# Editing a nanobody against Striga cysteine proteinase inhibitor 4

The target was cysteine proteinase inhibitor 4 from Striga, or possibly one domain of it: MTLSSGYFLSMLFSILLTTLVLTEGYNRDMKNLTNPNDPNVLTVAKFAVTKYNMIARQKLNFLTVIKAHKEVLSGMLTVYQLIMTAKNNDSFNPETYYACVRSKARLKNPTLESFF

The starting binder was a nanobody (VHH): DVQLQESGGGSVQAGGSLTLSCTASGLTYRIQAMGWYRQAPGKERELIATIRSSGGTLYKDSVQGRFIITRDNTGDNTKSTVTLQMNRLKPEDTAVYYCNTNNKYTFERTWGQGTRVTVSS

Folding the sequences together gives this model.
């Protein structure tokens, strides 16, 4: 039930403002996306698989990076998030994995935060 | 959006056991995997265990055989619950334990608020 034109316009303004806020969040996320084939991204991906294999006593073989996200938290810290594929020798098909790696500038002292 | 609720922390003597629980609610179909981290005072947060939506599990070497991560397949379809059974606890297991997951469609990271585990000598 529409009570008045004022209610309709107020609802439209609220929807528009919500859309603008979501669009700004989306644009910020797209700003941090990076080339999956960038040499630094590939280095981070291989580090993640190697570290994961050590922690979990697994033998995953890195294959490709599907999607990469890079964020600089301070002048000294960088966080990489990756969606990648890897294959265990015992499996028939590659699987998709998520990895989060924190490092200092120029990939110094990398640490594996997450691997799923 | 996914929201995480952790529970089950507390204090125990060395050799004891605790069970941690993490319940994800909201848009849980977006979850790629759920995991547990811990952070001791003055140390970096470290990966302890993960369980994939496909059921595969992964453990840090130092907890292998002592910690067991499982998924609850019962109850409410709108929630996803994982548990971490921690056995033969040692003083070095003392930390704040955090549940973590990522959205399989975005790089958004979701962390629980943490639950404290203290293991006395």

The site considered here spanned the target's helical residues Y52, I55 and A56, its loop residue R57, and strand residues K67–H69, V79, Q81–I83, E95–Y98, C100 and T111–F116. Numbering runs sequentially along each chain rather than following an antibody scheme.

Every structure and binding outcome below was computed, and none was measured. Each round edited the current lead, initially the starting nanobody, which could not be placed reliably on the target.

## Round 1: N100L and N102M

With N100L and N102M in CDR3, predicted binding stayed about level. Two polar amides became hydrophobic side chains, but the nanobody still lacked a dependable placement, so no contacts could be compared. The starting design remained the current lead.

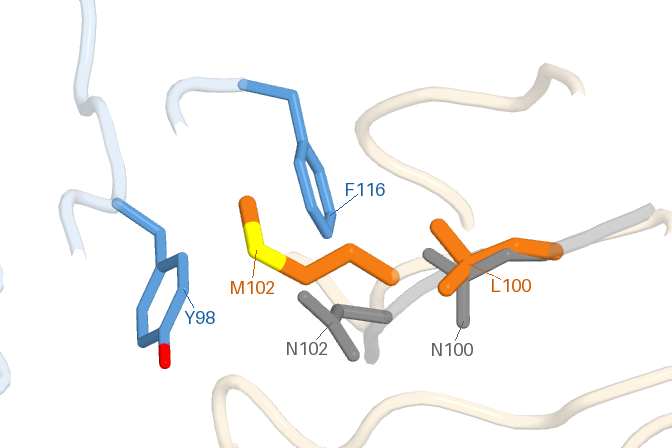
N100L and N102M are shown near target Y98 and F116, with the old binder laid onto the new pose, old side chains gray, new ones orange and target residues blue. Here and below, any dashes link polar atoms that lie close in one sampled model; only those that persist from model to model count as bonds in the text.

## Round 2: R52F and R109A

Predicted engagement of the target waned with R52F in CDR2 and R109A in CDR3. Two positive charges gave way to an aromatic ring and a methyl group. Neither design docked convincingly, leaving the decline unexplained, and the edits were dropped.

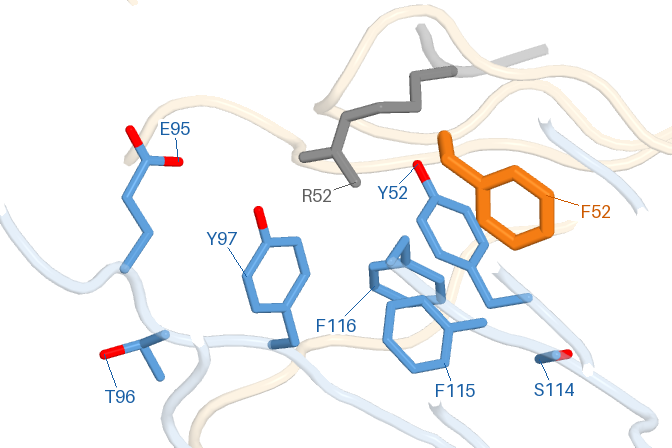
R52F is shown with target E95, T96, Y97 and F116.

## Round 3: G35W and T50F

Against the current lead, the variant with G35W in CDR1 and T50F in CDR2 had inferior predicted binding. Large rings replaced small residues and may have been hard to accommodate, though there was no trustworthy complex in which to check. Neither edit was kept.

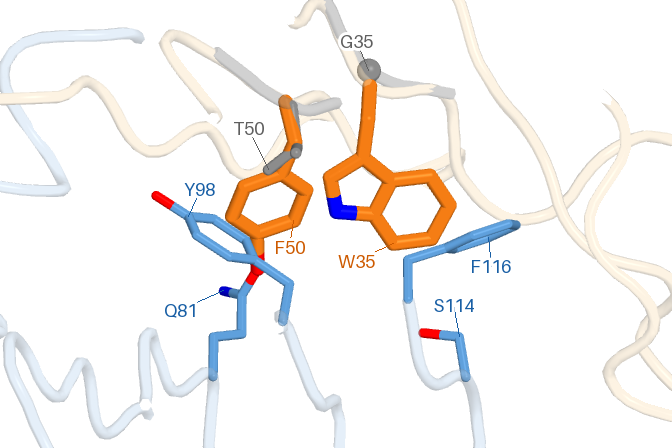
G35W and T50F are shown near target Y98, S114 and F116, with the old binder laid onto the new pose.

## Round 4: Y59G, T101V and N102Y

With Y59G in CDR2 and T101V and N102Y in CDR3, predicted binding fell. The edits removed a ring from one loop and made the other more hydrophobic. Placement stayed too uncertain to suggest a cause, and the current lead stood.

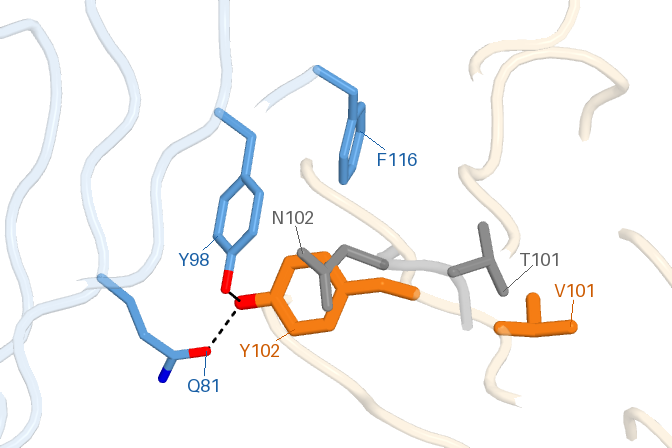
T101V and N102Y are shown with target Q81, Y98 and F116.

## Round 5: Y59D, N100D and F107N

Modelled engagement waned with Y59D in CDR2 and N100D and F107N in CDR3. This variant lost two aromatic rings and gained two negative charges. Again there were no reliable contacts to interpret, and it was set aside.

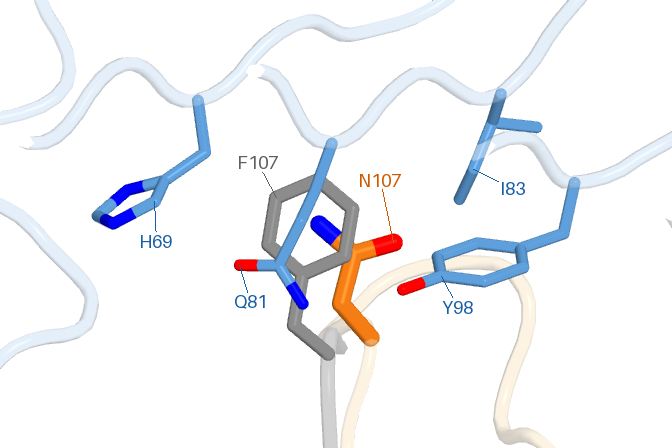
F107N is shown near target H69, Q81, I83 and Y98, with the old binder laid onto the new pose.

## Round 6: T101W and F107W

Compared with the current lead, the variant with T101W and F107W in CDR3 had superior predicted binding. A well-defined complex appeared for the first time. Binder W107 lay against target D29, L33, K67, H69, Q81 and I83, and made a backbone hydrogen bond with Q81, whereas binder W101 found no consistent partner.

Tryptophan's broad ring can cover both hydrophobic residues and the carbon portions of polar ones, which made W107 the likelier contributor, although it was not tested alone. This variant became the current lead.

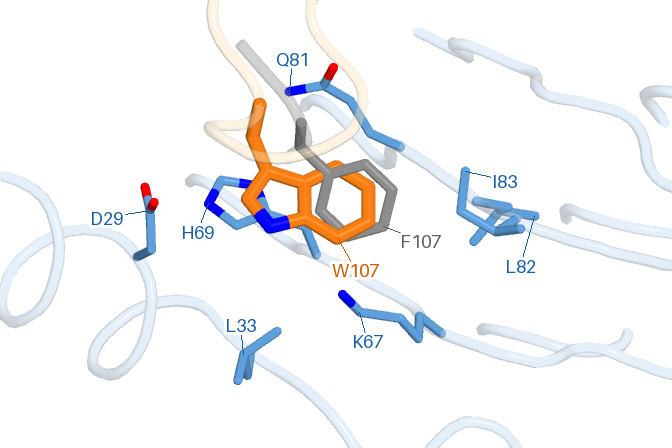
F107W is shown with target D29, L33, K67, H69, Q81 and I83.

## Round 7: A33E and Y59R

With A33E in CDR1 and Y59R in CDR2, predicted binding fell sharply, and the complex became uncertain. Binder A33 had rested against target F116, while binder Y59 had only grazed target I55 and A56. A larger, charged residue beside the F116 ring was plausibly a poor fit, but Y59R could have contributed. Both were discarded.

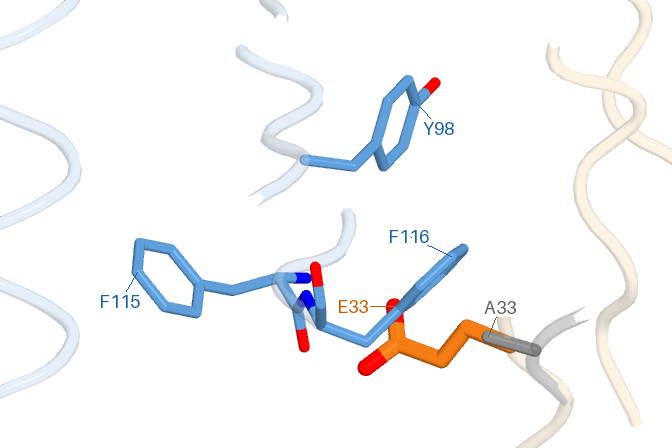
A33E is shown near target Y98, F115 and F116, with the variant laid onto the earlier design's pose.

## Round 8: R52L and R109V

Predicted engagement waned steeply with R52L in CDR2 and R109V in CDR3. Binder R52 had formed a salt bridge with target E95 and a hydrogen bond to the backbone of target T96. Binder R109 had touched target Q81 and paired with target E113, despite the nearby positive charge of target R102.

Leucine and valine can form neither salt bridges nor side-chain hydrogen bonds, which may explain why the variant no longer docked reliably. The arginines stayed.

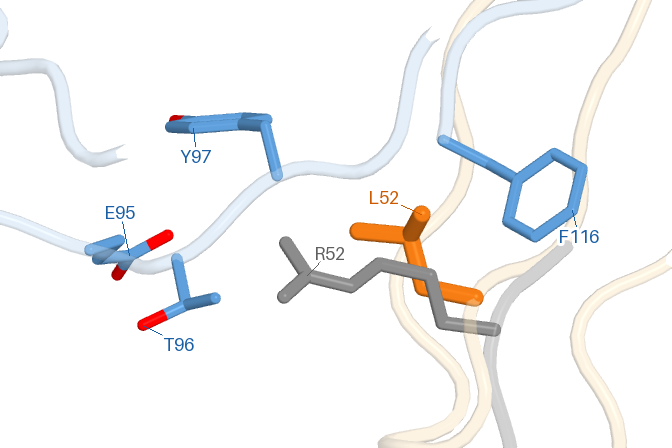
R52L is shown near target E95, T96, Y97 and F116, with the variant laid onto the earlier design's pose.

## Round 9: R52L and W107F

Set against the current lead, the variant with R52L in CDR2 and W107F in CDR3 was inferior in predicted binding. The nanobody settled in a different position. Binder L52 touched target I55, giving up the arginine's bonds to E95 and T96. Binder F107 kept the backbone hydrogen bond with target Q81 and much the same neighbors, gaining Y98 but losing D29 and L33.

Either change could have caused the decline, and neither was kept. Because a complex survived R52L here, R109V probably contributed to the previous round's larger loss.

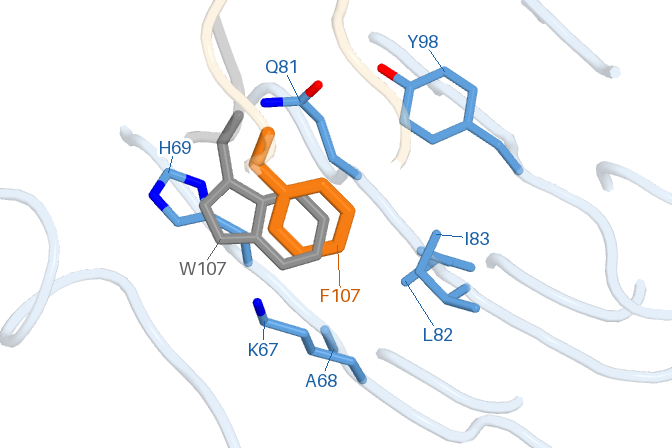
W107F is shown with target K67, H69, Q81, I83 and Y98.

## Round 10: Y59K and K104W

With Y59K in CDR2 and K104W in CDR3, predicted binding rose sharply. Binder K104 had contacted target I83; W104 kept that contact, added Y97 and Y98, and made a backbone hydrogen bond with K67. An aromatic ring would be expected to suit this isoleucine and tyrosine patch better than a charged, flexible lysine. Binder K59 merely brushed target A56, so W104 seemed the more likely source of the gain, though the edits were not separated.

In the framework, binder Y37 left target E113, met F116 and hydrogen-bonded to the F115 backbone, while binder L47 reached target I55. Binder R109 lost touch with target Q81. Both edits entered the current lead.

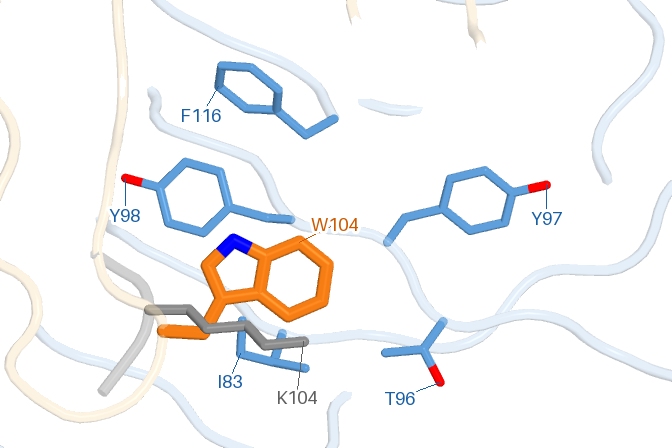
K104W is shown with target I83, T96, Y97, Y98 and F116.

## Round 11: L58W, T106Y and W107Y

Modelled engagement waned severely with L58W in CDR2 and T106Y and W107Y in CDR3. Binder L58 had nestled against target Y52, F115 and F116, where tryptophan may have been too bulky. Binder W107 had covered target K67–H69, Q81 and I83, a surface tyrosine might cover less well, while binder T106 had no regular partner. No reliable complex remained to distinguish these effects, and all three edits were dropped.

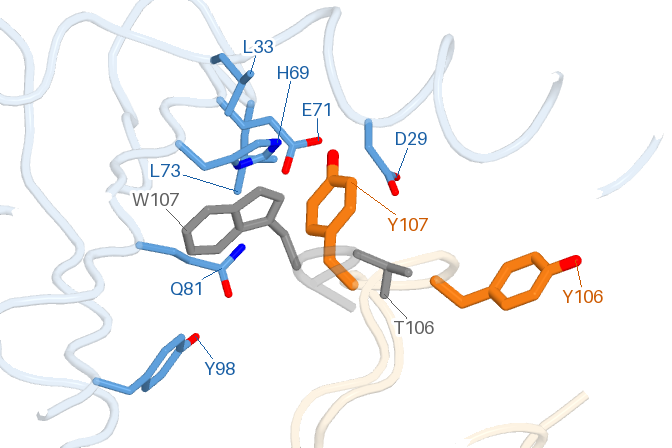
T106Y and W107Y are shown near target H69, Q81 and Y98, with the variant laid onto the earlier design's pose.

## Round 12: W101T, N102D and Y105E

Relative to the current lead, the variant with W101T, N102D and Y105E in CDR3 showed superior predicted binding. Binder N102 had leaned on target Y98 and F116. D102 let go of F116 but added a hydrogen bond to Y98, plausibly because a carboxylate is a good acceptor for a tyrosine hydroxyl. The restored T101 lightly touched target F116, and E105 only skimmed target K67, as Y105 had.

Binder R109 regained target Q81. Binder Y37 lost target F116, and hydrogen bonds from binder W104 and W111 to target K67 and E113, respectively, disappeared. No single edit could be credited, though W101 appeared dispensable. All three were carried forward.

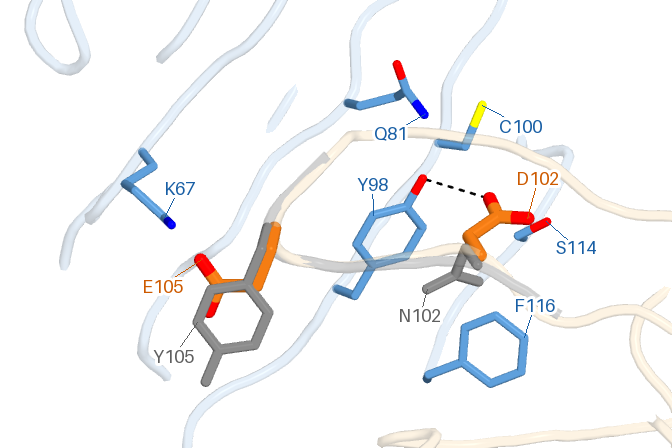
N102D and Y105E are shown with target K67, Y98, S114 and F116.

## Round 13: W107T and R109Y

With W107T and R109Y in CDR3, predicted binding fell steeply, and the placement became unreliable. Binder W107 had spanned target K67–H69, Q81, I83 and Y98, probably too much surface for threonine. Binder R109 had lain along target V79, Q81 and C100 while forming a salt bridge with E113, which tyrosine could not reproduce. The current lead was unchanged.

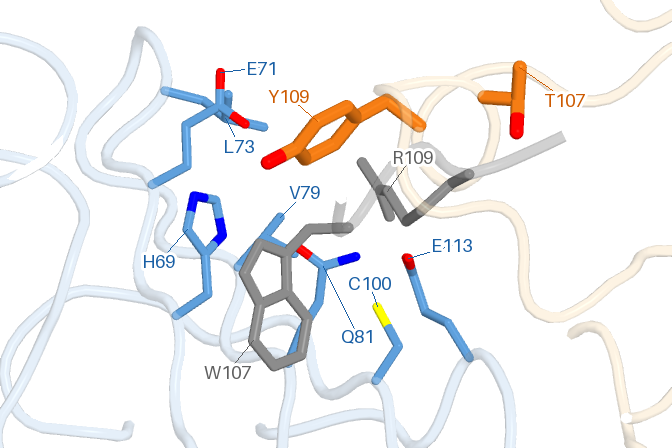
W107T and R109Y are shown near target H69, V79, Q81, C100 and E113, with the variant laid onto the earlier design's pose.

## Round 14: G35D, N100F and R109I

Predicted engagement waned greatly with G35D in CDR1 and N100F and R109I in CDR3. Binder G35 had just reached target F116, and binder N100 had touched that ring while hydrogen-bonding to target S114. The edits likely added charge and bulk beside F116, while removing the side chains that bonded to target S114 and E113. With no dependable complex, the causes could not be untangled, and none of the edits was kept.

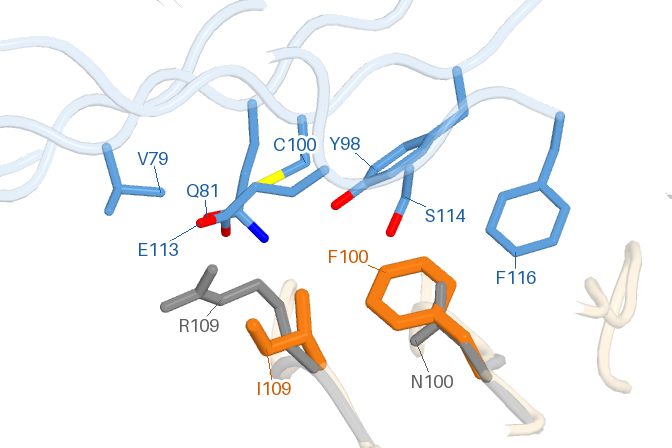
N100F and R109I are shown near target E113, S114 and F116, with the variant laid onto the earlier design's pose.

## Round 15: R52I and R109I

Beside the current lead, the variant with R52I in CDR2 and R109I in CDR3 was far inferior in predicted binding. By now binder R52 lay against target Y97 and hydrogen-bonded to the backbones of T96 and F116, while binder R109 still paired with target E113. Isoleucine lacks both arginine's reach and its polar tip, a possible reason the nanobody again lost its clear placement. Both arginines were retained.

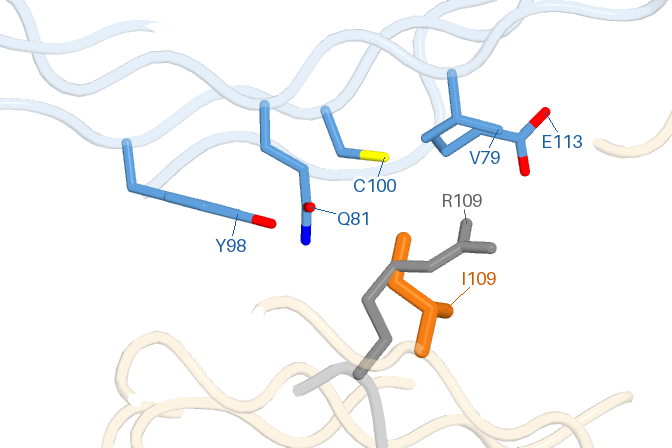
R109I is shown with target V79, Q81, Y98, C100 and E113.

## Round 16: A33M and T101N

With A33M in CDR1 and T101N in CDR3, predicted binding fell sharply. Binder M33 still met target F116, but binder N101 lost threonine's faint contact with it, and binder N100 lost its contact too. Binder D102 gained a hydrogen bond to target S114, and binder W104 reached target T96. Crowding around F116 was possible, but these modest changes did not explain so large a drop. The edits were discarded.

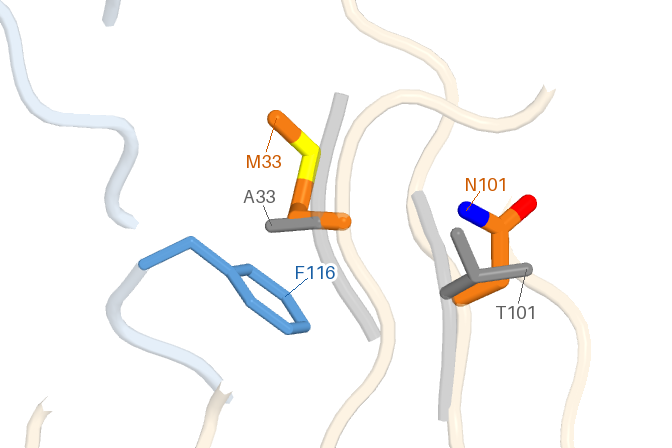
A33M and T101N are shown with target F116.

## The resulting design and what the target favors

The best design came from round 12. It differed from the start by Y59K, N102D, K104W, Y105E and F107W, with far better predicted binding and a confidently modelled interface.

Its sequence was: DVQLQESGGGSVQAGGSLTLSCTASGLTYRIQAMGWYRQAPGKERELIATIRSSGGTLKKDSVQGRFIITRDNTGDNTKSTVTLQMNRLKPEDTAVYYCNTDNWETWERTWGQGTRVTVSS

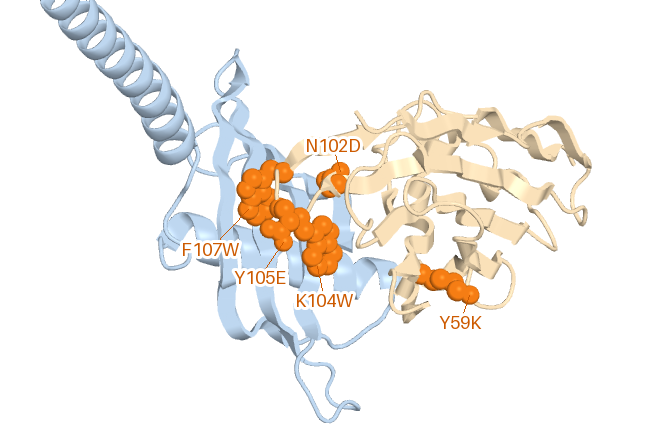
The whole final complex is shown with the target pale blue, the binder pale orange and side chains that differ from the start as orange spheres.

The predictions favored broad aromatic side chains over the target's strands: binder W104 on target I83, Y97 and Y98, and binder W107 on target K67–H69, Q81, I83 and Y98. They favored polar partners nearby, with binder D102 bonding to target Y98, N100 to target S114, R109 to target E113, and R52 to the target backbone at T96 and F116.

Target F116 was surrounded by compact binder residues, including A33, T50, L58 and N100. The framework extended the interface: binder Y37 bonded to the target's F115 backbone, L47 and K60 touched target I55, and D61 formed a salt bridge with target R57.

The predictions argued against adding bulk or charge at binder 33 and 35, enlarging L58, shrinking W107, or replacing R52 or R109 with uncharged residues. Since every round combined edits, these preferences remain inferences about individual positions.